# Fitting a small helical binder to a mycobacterial oxidoreductase

An arginine, with a tryptophan a little way along the helix on either side, marks this largely helical site on an oxidoreductase from Mycobacteriaceae. The binder is a miniprotein of 77 residues.

Target sequence: MTSASLGNVAVVGAGDVVSSTLARRLDTSVLDAAATLPAVLDGIVVVTGADAAPTSLQSSGSGEWQRLAREPLWQTICIFQHAWMSMQNHGGRIVLVVPTIGMAGSPQLVPLTTMVEGARALAKSAARQWAGSGVIVNIVGVPLTLLAPQLADKAQHLTAPAIADHSTLLDDIATTIAHLLRRDIGHLIGQTIVVDGGSVMVP

Starting binder: HDDEEEEAYEEKIDEVADEFRDRIENGDFDEDDFEELVQELLQLVPDYALGNPSYNNDKLRKIFDKAMDALFEFAKS

The two are predicted to dock like this:
């Protein structure tokens, strides 16, 4: 699928392997969360969680909460508002990409878990409210260790994948995201699609 | 929307936070309850923000900060 068939699409991320791979496929660049977004969009992909770090909130104080939870989630809200203002009159597609962290058991990942769950709540609310205007929102879950390799030792909540060979995993993620950006699919709304080789299976 | 709608959302945030504080005092709070708290508090923010896209972001940030402040206190406890 070429970038021309999807219209004008923005990719927001940290330059992590997922956002970079998708941006290359779409012949565009990765914008950071604070960047000025294009005024006219047909689609937007928001990749979250790549800058995550473990922290102890008791010892780290409020600064790490601001950096790891509050501000990234606020930026995501602002991006969704921009997407709505751009798309409300002609429709469009929004894909939120999150790490596959459910209820992480590690206290050191609470800011990440909070940010991810808040972003998912945002995406599901947007999916419900905006579908009547042709703005369709979906979520793609990807392995935490792919998105944030610095957290490899904190991935105990992830089950070993059914497919051990990950050589095509990034391509499958990018293909899934590109599929969700298609304007000719209107009834796939508000779903979380996990692309991780079968490690996490949603009910 | 107007100041009455903002106050209603702020009051709803306080209600949710108080309910979960009661759960902690009664020993009924675990990691699953924290995820529920995150969903309930942060869903209130998107519902307010997404219902009227021409609203004032200063008011939205105030509601958002109130929810995040509550979550920070629970996350530290």
């Amino acid at each position: 699928m070429t970038s021309a068939s999807l219209g004008n699409v923005a990719v927001v991320g940290a330059g992590d392997v997922v956002s970079s791979t998708l941006a290359r496929r779409l012949d565009t660049s990765v914008l950071d969360a604070a960047a000025t977004l294009p005024a006219v969009l047909d689609g937007i992909v928001v990749v979250t969680g790549a800058d995550a770090a473990p922290t102890s909130l008791q010892s780290s104080g409020s600064g790490e909460w601001q950096r790891l939870a509050r501000e990234p989630l606020w930026q995501t809200i602002c991006i969704f508002q921009h997407a709505w203002m751009s798309m409300q009159n002609h429709g469009g597609r929004i894909v939120l990409v999150v790490p596959t962290i459910g209820m992480a058991g590690s206290p050191q990942l609470v800011p990440l878990t909070t940010m991810v769950e808040g972003a998912r709540a945002l995406a599901k609310s947007a999916a419900r409210q905006w579908a009547g205007s042709g703005v369709i929102v979906n979520i793609v879950g990807v392995p935490l260790t792919l998105l944030a390799p610095q957290l490899a030792d904190k991935a105990q909540h992830l089950t070993a994948p059914a497919i051990a060979d990950h050589s095509t995993l990034l391509d499958d993620i990018a293909t899934t995201i590109a599929h969700l950006l298609r304007r000719d699919i209107g009834h796939l709304i508000g779903q979380t699609i996990v692309v991780d080789g079968g490690s996490v299976m949603v009910p | 929307h107007d100041d009455e709608e903002e106050e209603a959302y702020e009051e709803k945030i306080d209600e949710v936070a108080d309910e979960f504080r009661d759960r902690i005092e009664n020993g009924d709070f675990d990691e699953d309850d924290f995820e529920e708290l995150v969903q309930e508090l942060l869903q209130l923010v998107p519902d307010y923000a997404l219902g009227n896209p021409s609203y004032n972001n200063d008011k939205l940030r105030k509601i958002f900060d109130k929810a995040m402040d509550a979550l920070f206190e629970f996350a530290k406890s």

All structures and binding outcomes here are computed, not measured.

The arginine is the target's R70, and the tryptophans are W65 and W74. The binder's third helix lies along them, while its second helix runs from the target's G105 to W130. Each round edits the template, meaning the best design so far, and is judged against it.

## L42N and F64L

How would you characterise the impact of L42N and F64L on the bound state? It is predicted to be greatly destabilised.

The binder's L42, in the second helix, rests on the target's L73 and G118; asparagine meets L122 instead. In the third helix, leucine keeps F64's contacts with the target's L73, W74 and I77 but misses R70. The whole binder shifts. Both edits remove nonpolar surface, so either could be responsible.

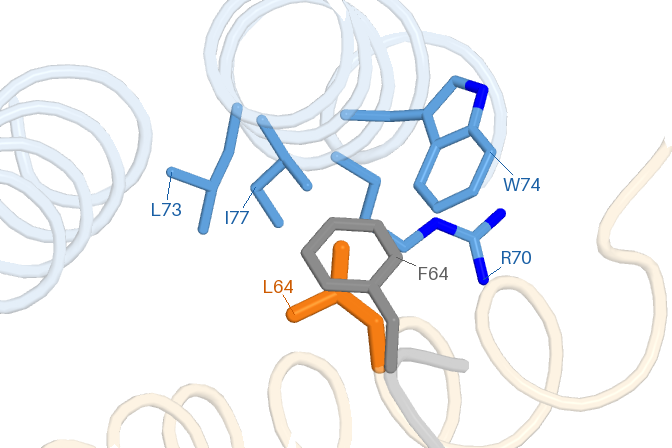
F64L beside the target's R70, L73, W74 and I77, with the old side chain gray, the new one orange and target residues blue. The close-ups each come from a single predicted structure, whose polar contacts are dashed; only those that persist from model to model count as bonds in the text.

## G51A

Would you expect G51A to improve, impair or maintain binding? It likely improves it, and this variant becomes the template.

Glycine and alanine both merely graze the target's Q129, but the backbone of the binder's A49 gains a hydrogen bond to the target's Q81. Alanine favors helices more than glycine does, so it may steady this end of the second helix.

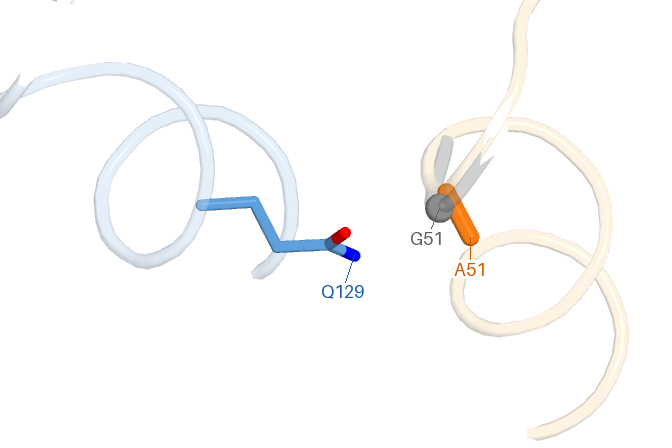
G51A near the target's Q129.

## M68I

Does M68I give better affinity than the template has? No, its predicted affinity is poorer.

From the third helix, M68 lies against the target's W65, A69 and R70 and makes a backbone hydrogen bond with W65. Isoleucine loses that bond and the A69 contact. A long, flexible side chain seems to fit better than a branched one.

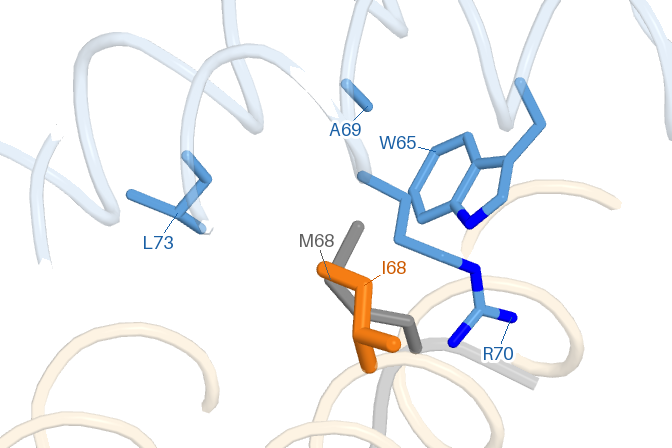
M68I with the target's W65, A69, R70 and L73.

## L50I and L60K

Is the L50I and L60K variant a stronger or weaker binder than the template? Weaker, by prediction.

In the second helix, isoleucine trades the target's L122 for Q129 while keeping S125, A126 and W130. In the third, lysine still touches the target's W74, but brings a charge where leucine offered only hydrocarbon. That may be costly, though this round cannot separate the edits.

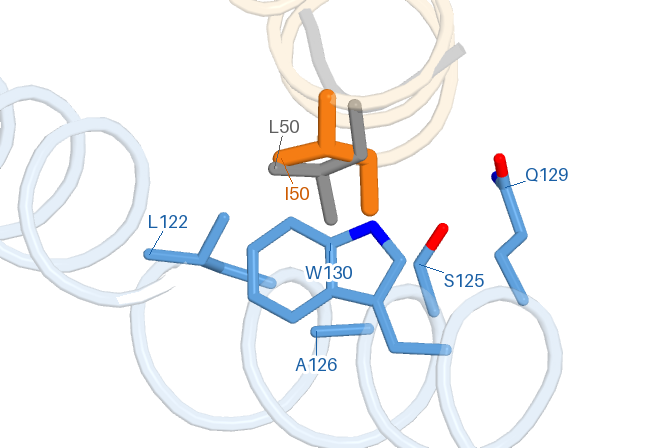
L50I among the target's L122, S125, A126, Q129 and W130.

## P53I and R61E

Is binding lost with P53I and R61E? Yes, predicted binding declines steeply.

The binder's loop residue P53 sits against the target's Q81 and W84, whereas isoleucine finds no lasting contact. R61, in the third helix, pairs with the target's E71 despite the like charge of R70 nearby. Glutamate pairs with R70 instead and still touches W74. The binder shifts, and the new salt bridge apparently cannot offset the losses.

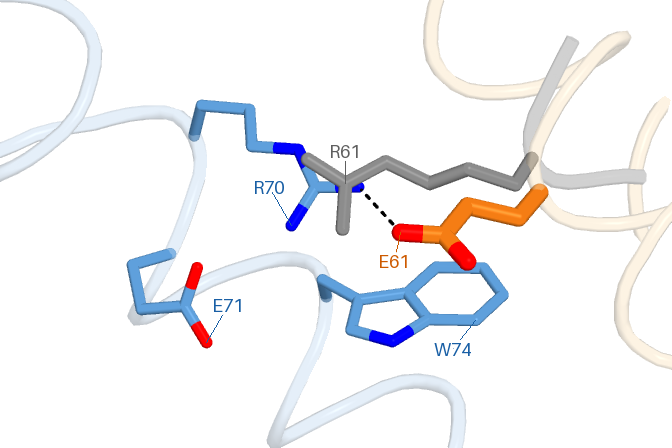
R61E with the target's R70, E71 and W74.

## A51V and F64V

Can A51V and F64V be regarded as beneficial for engaging the target? No, the pair is predicted to be highly detrimental.

V51 loses alanine's light touch on the target's Q129. V64 reaches the target's W74 and I77 but neither R70 nor L73, and the binder's D65 loses its salt bridge to R70. Valine is also a poor helix former, which could matter at either position.

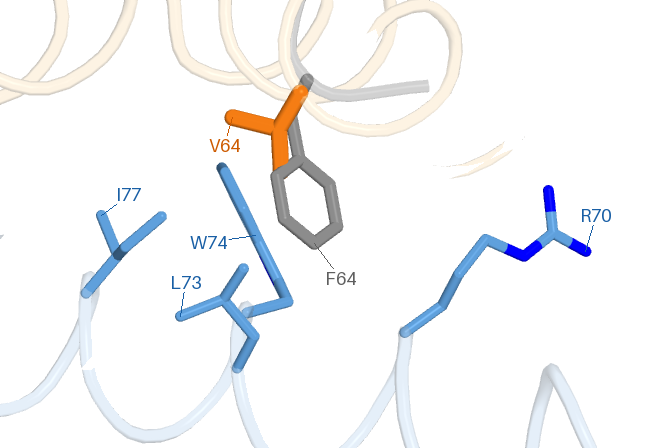
F64V with the target's R70, L73, W74 and I77.

## L60M and F64Y

What do L60M and F64Y do to the bound state? They destabilise it in the model.

Methionine adds the target's I77 to its W74 contact. Tyrosine keeps all of phenylalanine's partners and hydrogen-bonds to the backbone of the target's R70. Those gains do not explain the decline, although the bond from the binder's A49 to Q81 disappears.

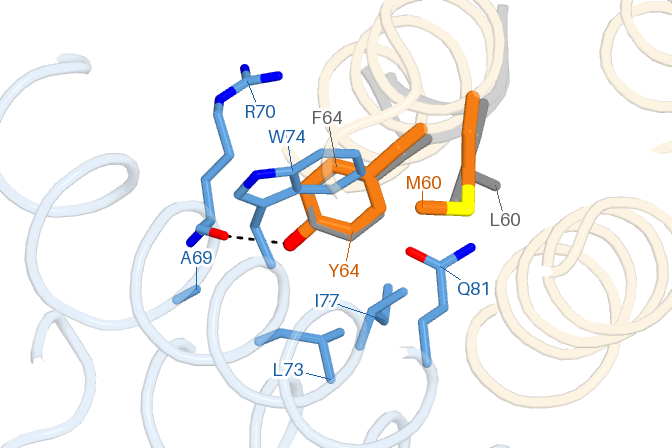
F64Y and L60M with the target's A69, R70, L73, W74, I77 and Q81.

## L71M

Is L71M likely to improve, impair or maintain binding? It likely impairs it.

Both side chains reach from the third helix to the target's W65. Further off, the binder's V38 leaves the target's T114, and A49 loses its bond to Q81. Perhaps the less flexible leucine seats the helices better.

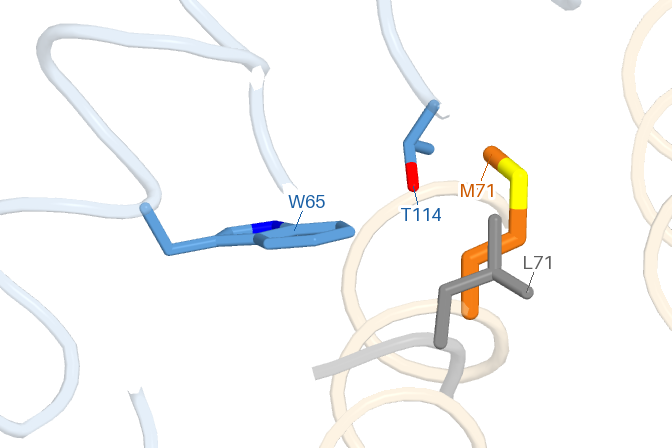
L71M with the target's W65 and T114.

## F34N and P53Y

Do F34N and P53Y raise affinity above the template's? No, computed affinity is poorer.

F34, in the second helix, covers the target's V110, and P53 meets Q81 and W84. Neither replacement keeps a steady hold on the target. The binder's V38 and L42 also lose T114 and L73 respectively, suggesting a loosened second helix.

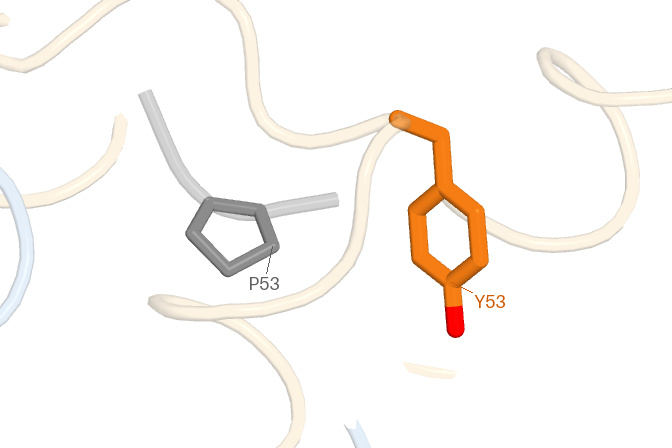
P53Y, with the old binder laid onto the new pose and no target residue near enough to draw.

## F72A

Is the F72A variant stronger or weaker than the template? Neither: it is predicted to be about on par, and the template stays.

Late in the third helix, F72 touches the target's L57, G61, S62 and W65. Alanine keeps only W65, and the binder's M68 loses its backbone bond. The ring's extra contacts appear to contribute little.

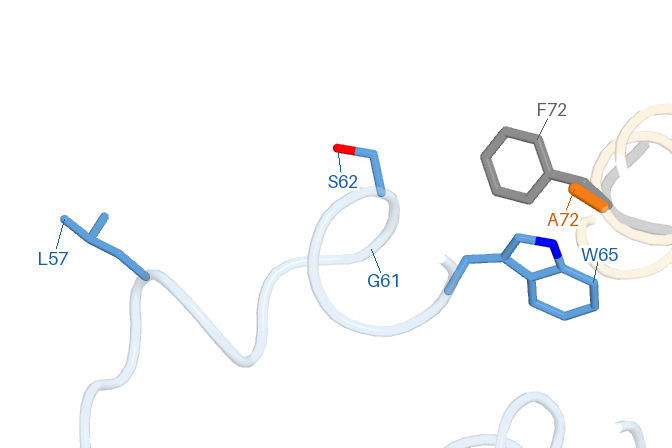
F72A with the target's L57, G61, S62 and W65.

## D69E

Does D69E cost any binding? Yes, predicted binding falls sharply.

D69, in the third helix, forms a salt bridge with the target's R70. Glutamate carries the same charge but makes no stable contact, and the A49 bond to Q81 also goes. One extra methylene probably misplaces the carboxylate.

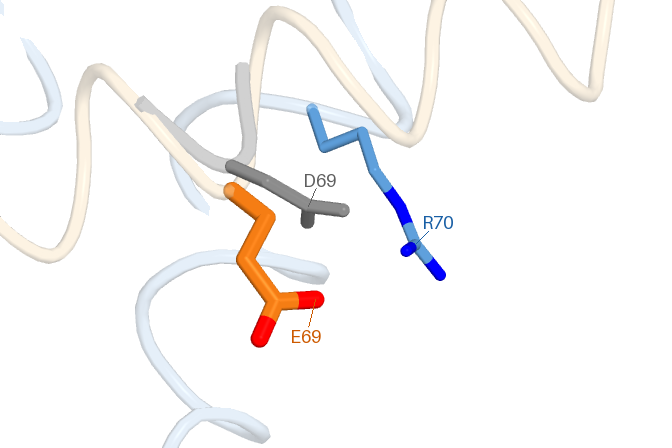
D69E with the target's R70.

## D65T

Is D65T beneficial for engagement of the target? No, it is modelled as very detrimental.

One turn before D69, the binder's D65 holds the target's R70 through a salt bridge and a backbone hydrogen bond. Uncharged threonine only brushes it. The arginine seems to need both aspartates.

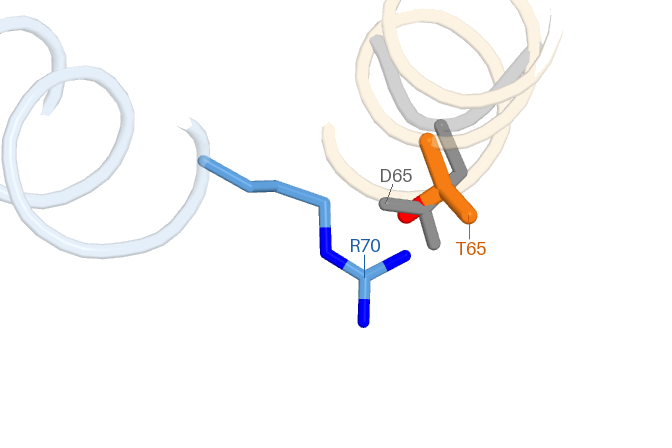
D65T with the target's R70.

## F64H and F72L

How does the bound state respond to F64H and F72L? It is predicted to be destabilised.

Histidine, like tyrosine, keeps F64's partners and bonds to the backbone of the target's R70, while A49 again loses Q81. L72 gives up only the target's G61. Since position 72 tolerates alanine, the polar ring at 64 is the likelier cause, though it is not tested alone.

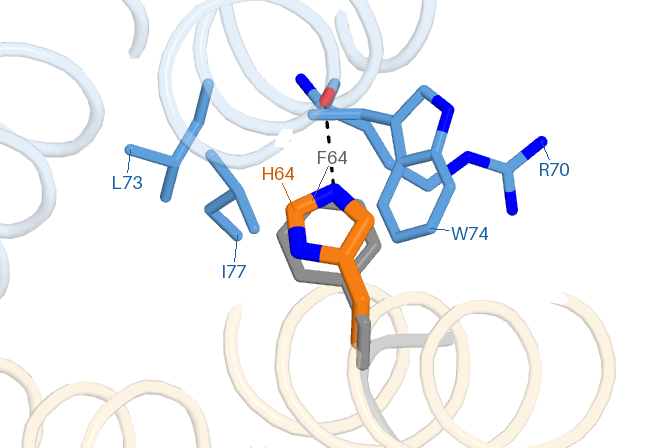
F64H with the target's R70, L73, W74 and I77.

## L50I and F72Y

Do you expect L50I and F72Y to improve, impair or maintain binding? They likely improve it, and both enter the template.

This time I50 keeps the target's L122 while adding Q129 and a backbone hydrogen bond with W130. Y72 gives up the target's L57 and G61, stays against S62 and W65, and bonds to the S62 backbone. Either edit may supply the gain, but the earlier setback with L50I now looks more likely to involve L60K.

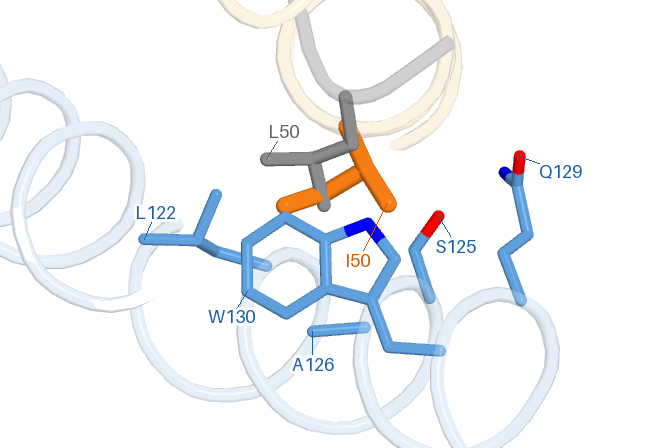
L50I with the target's L122, S125, A126, Q129 and W130.

## E35L and P46A

Do E35L and P46A give better affinity than the template has? Yes, predicted affinity is better, and both are kept.

Both sit in the second helix. E35 has no consistent partner, whereas leucine settles against the target's M103 and E117. Alanine keeps proline's contacts with the target's A121 and L122 and restores a backbone NH to the helix. Added nonpolar contact and a more regular helix could each help.

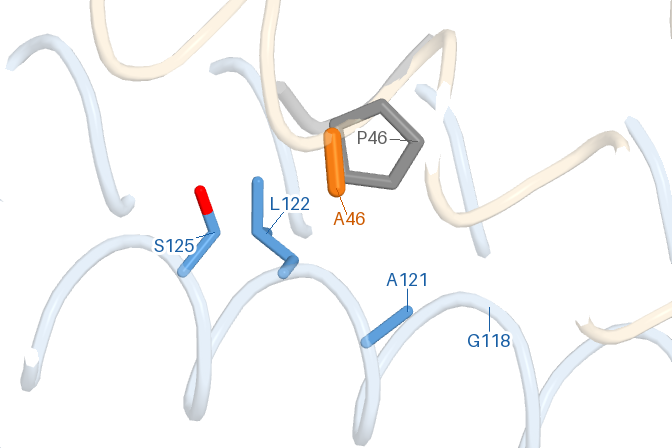
P46A with the target's G118, A121, L122 and S125.

## The resulting design

The best design carries E35L, P46A, L50I, G51A and F72Y. Its modelled interface is confident, and it is predicted to bind far better than the starting binder.

Final sequence: HDDEEEEAYEEKIDEVADEFRDRIENGDFDEDDFLELVQELLQLVADYAIANPSYNNDKLRKIFDKAMDALYEFAKS

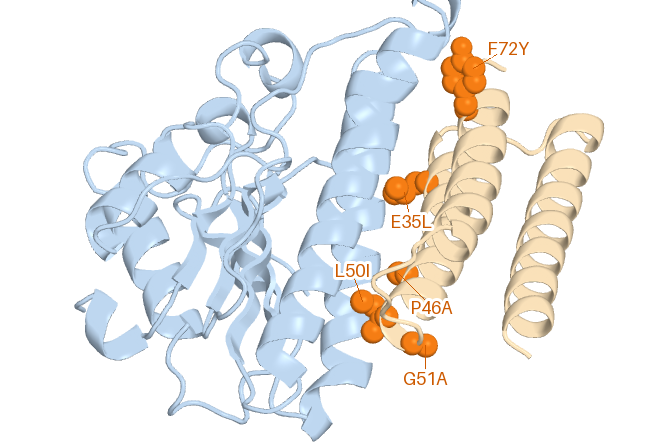
The final complex, with the target pale blue, the binder pale orange and side chains that differ from the start as orange spheres.

## What this target wants

The predictions favor aspartates at binder positions 65 and 69, both paired with the target's R70. Beside them, they favor methionine at 68 and leucine at 71 against the target's W65. Phenylalanine at 64 and leucine at 60 seem best suited to the surface around the target's W74, though that evidence comes from paired edits.

Along the second helix, the favored design presents nonpolar side chains at 34, 35, 42 and 50, with alanines at 46 and 51. It retains P53 against the target's W84 and R61 paired with E71. Position 72 is more forgiving, and tyrosine there adds a hydrogen bond.

The predictions argue against lengthening D69, neutralising D65 or branching M68. Less directly, they discourage shrinking F64, replacing P53 or putting polar groups into the nonpolar contacts.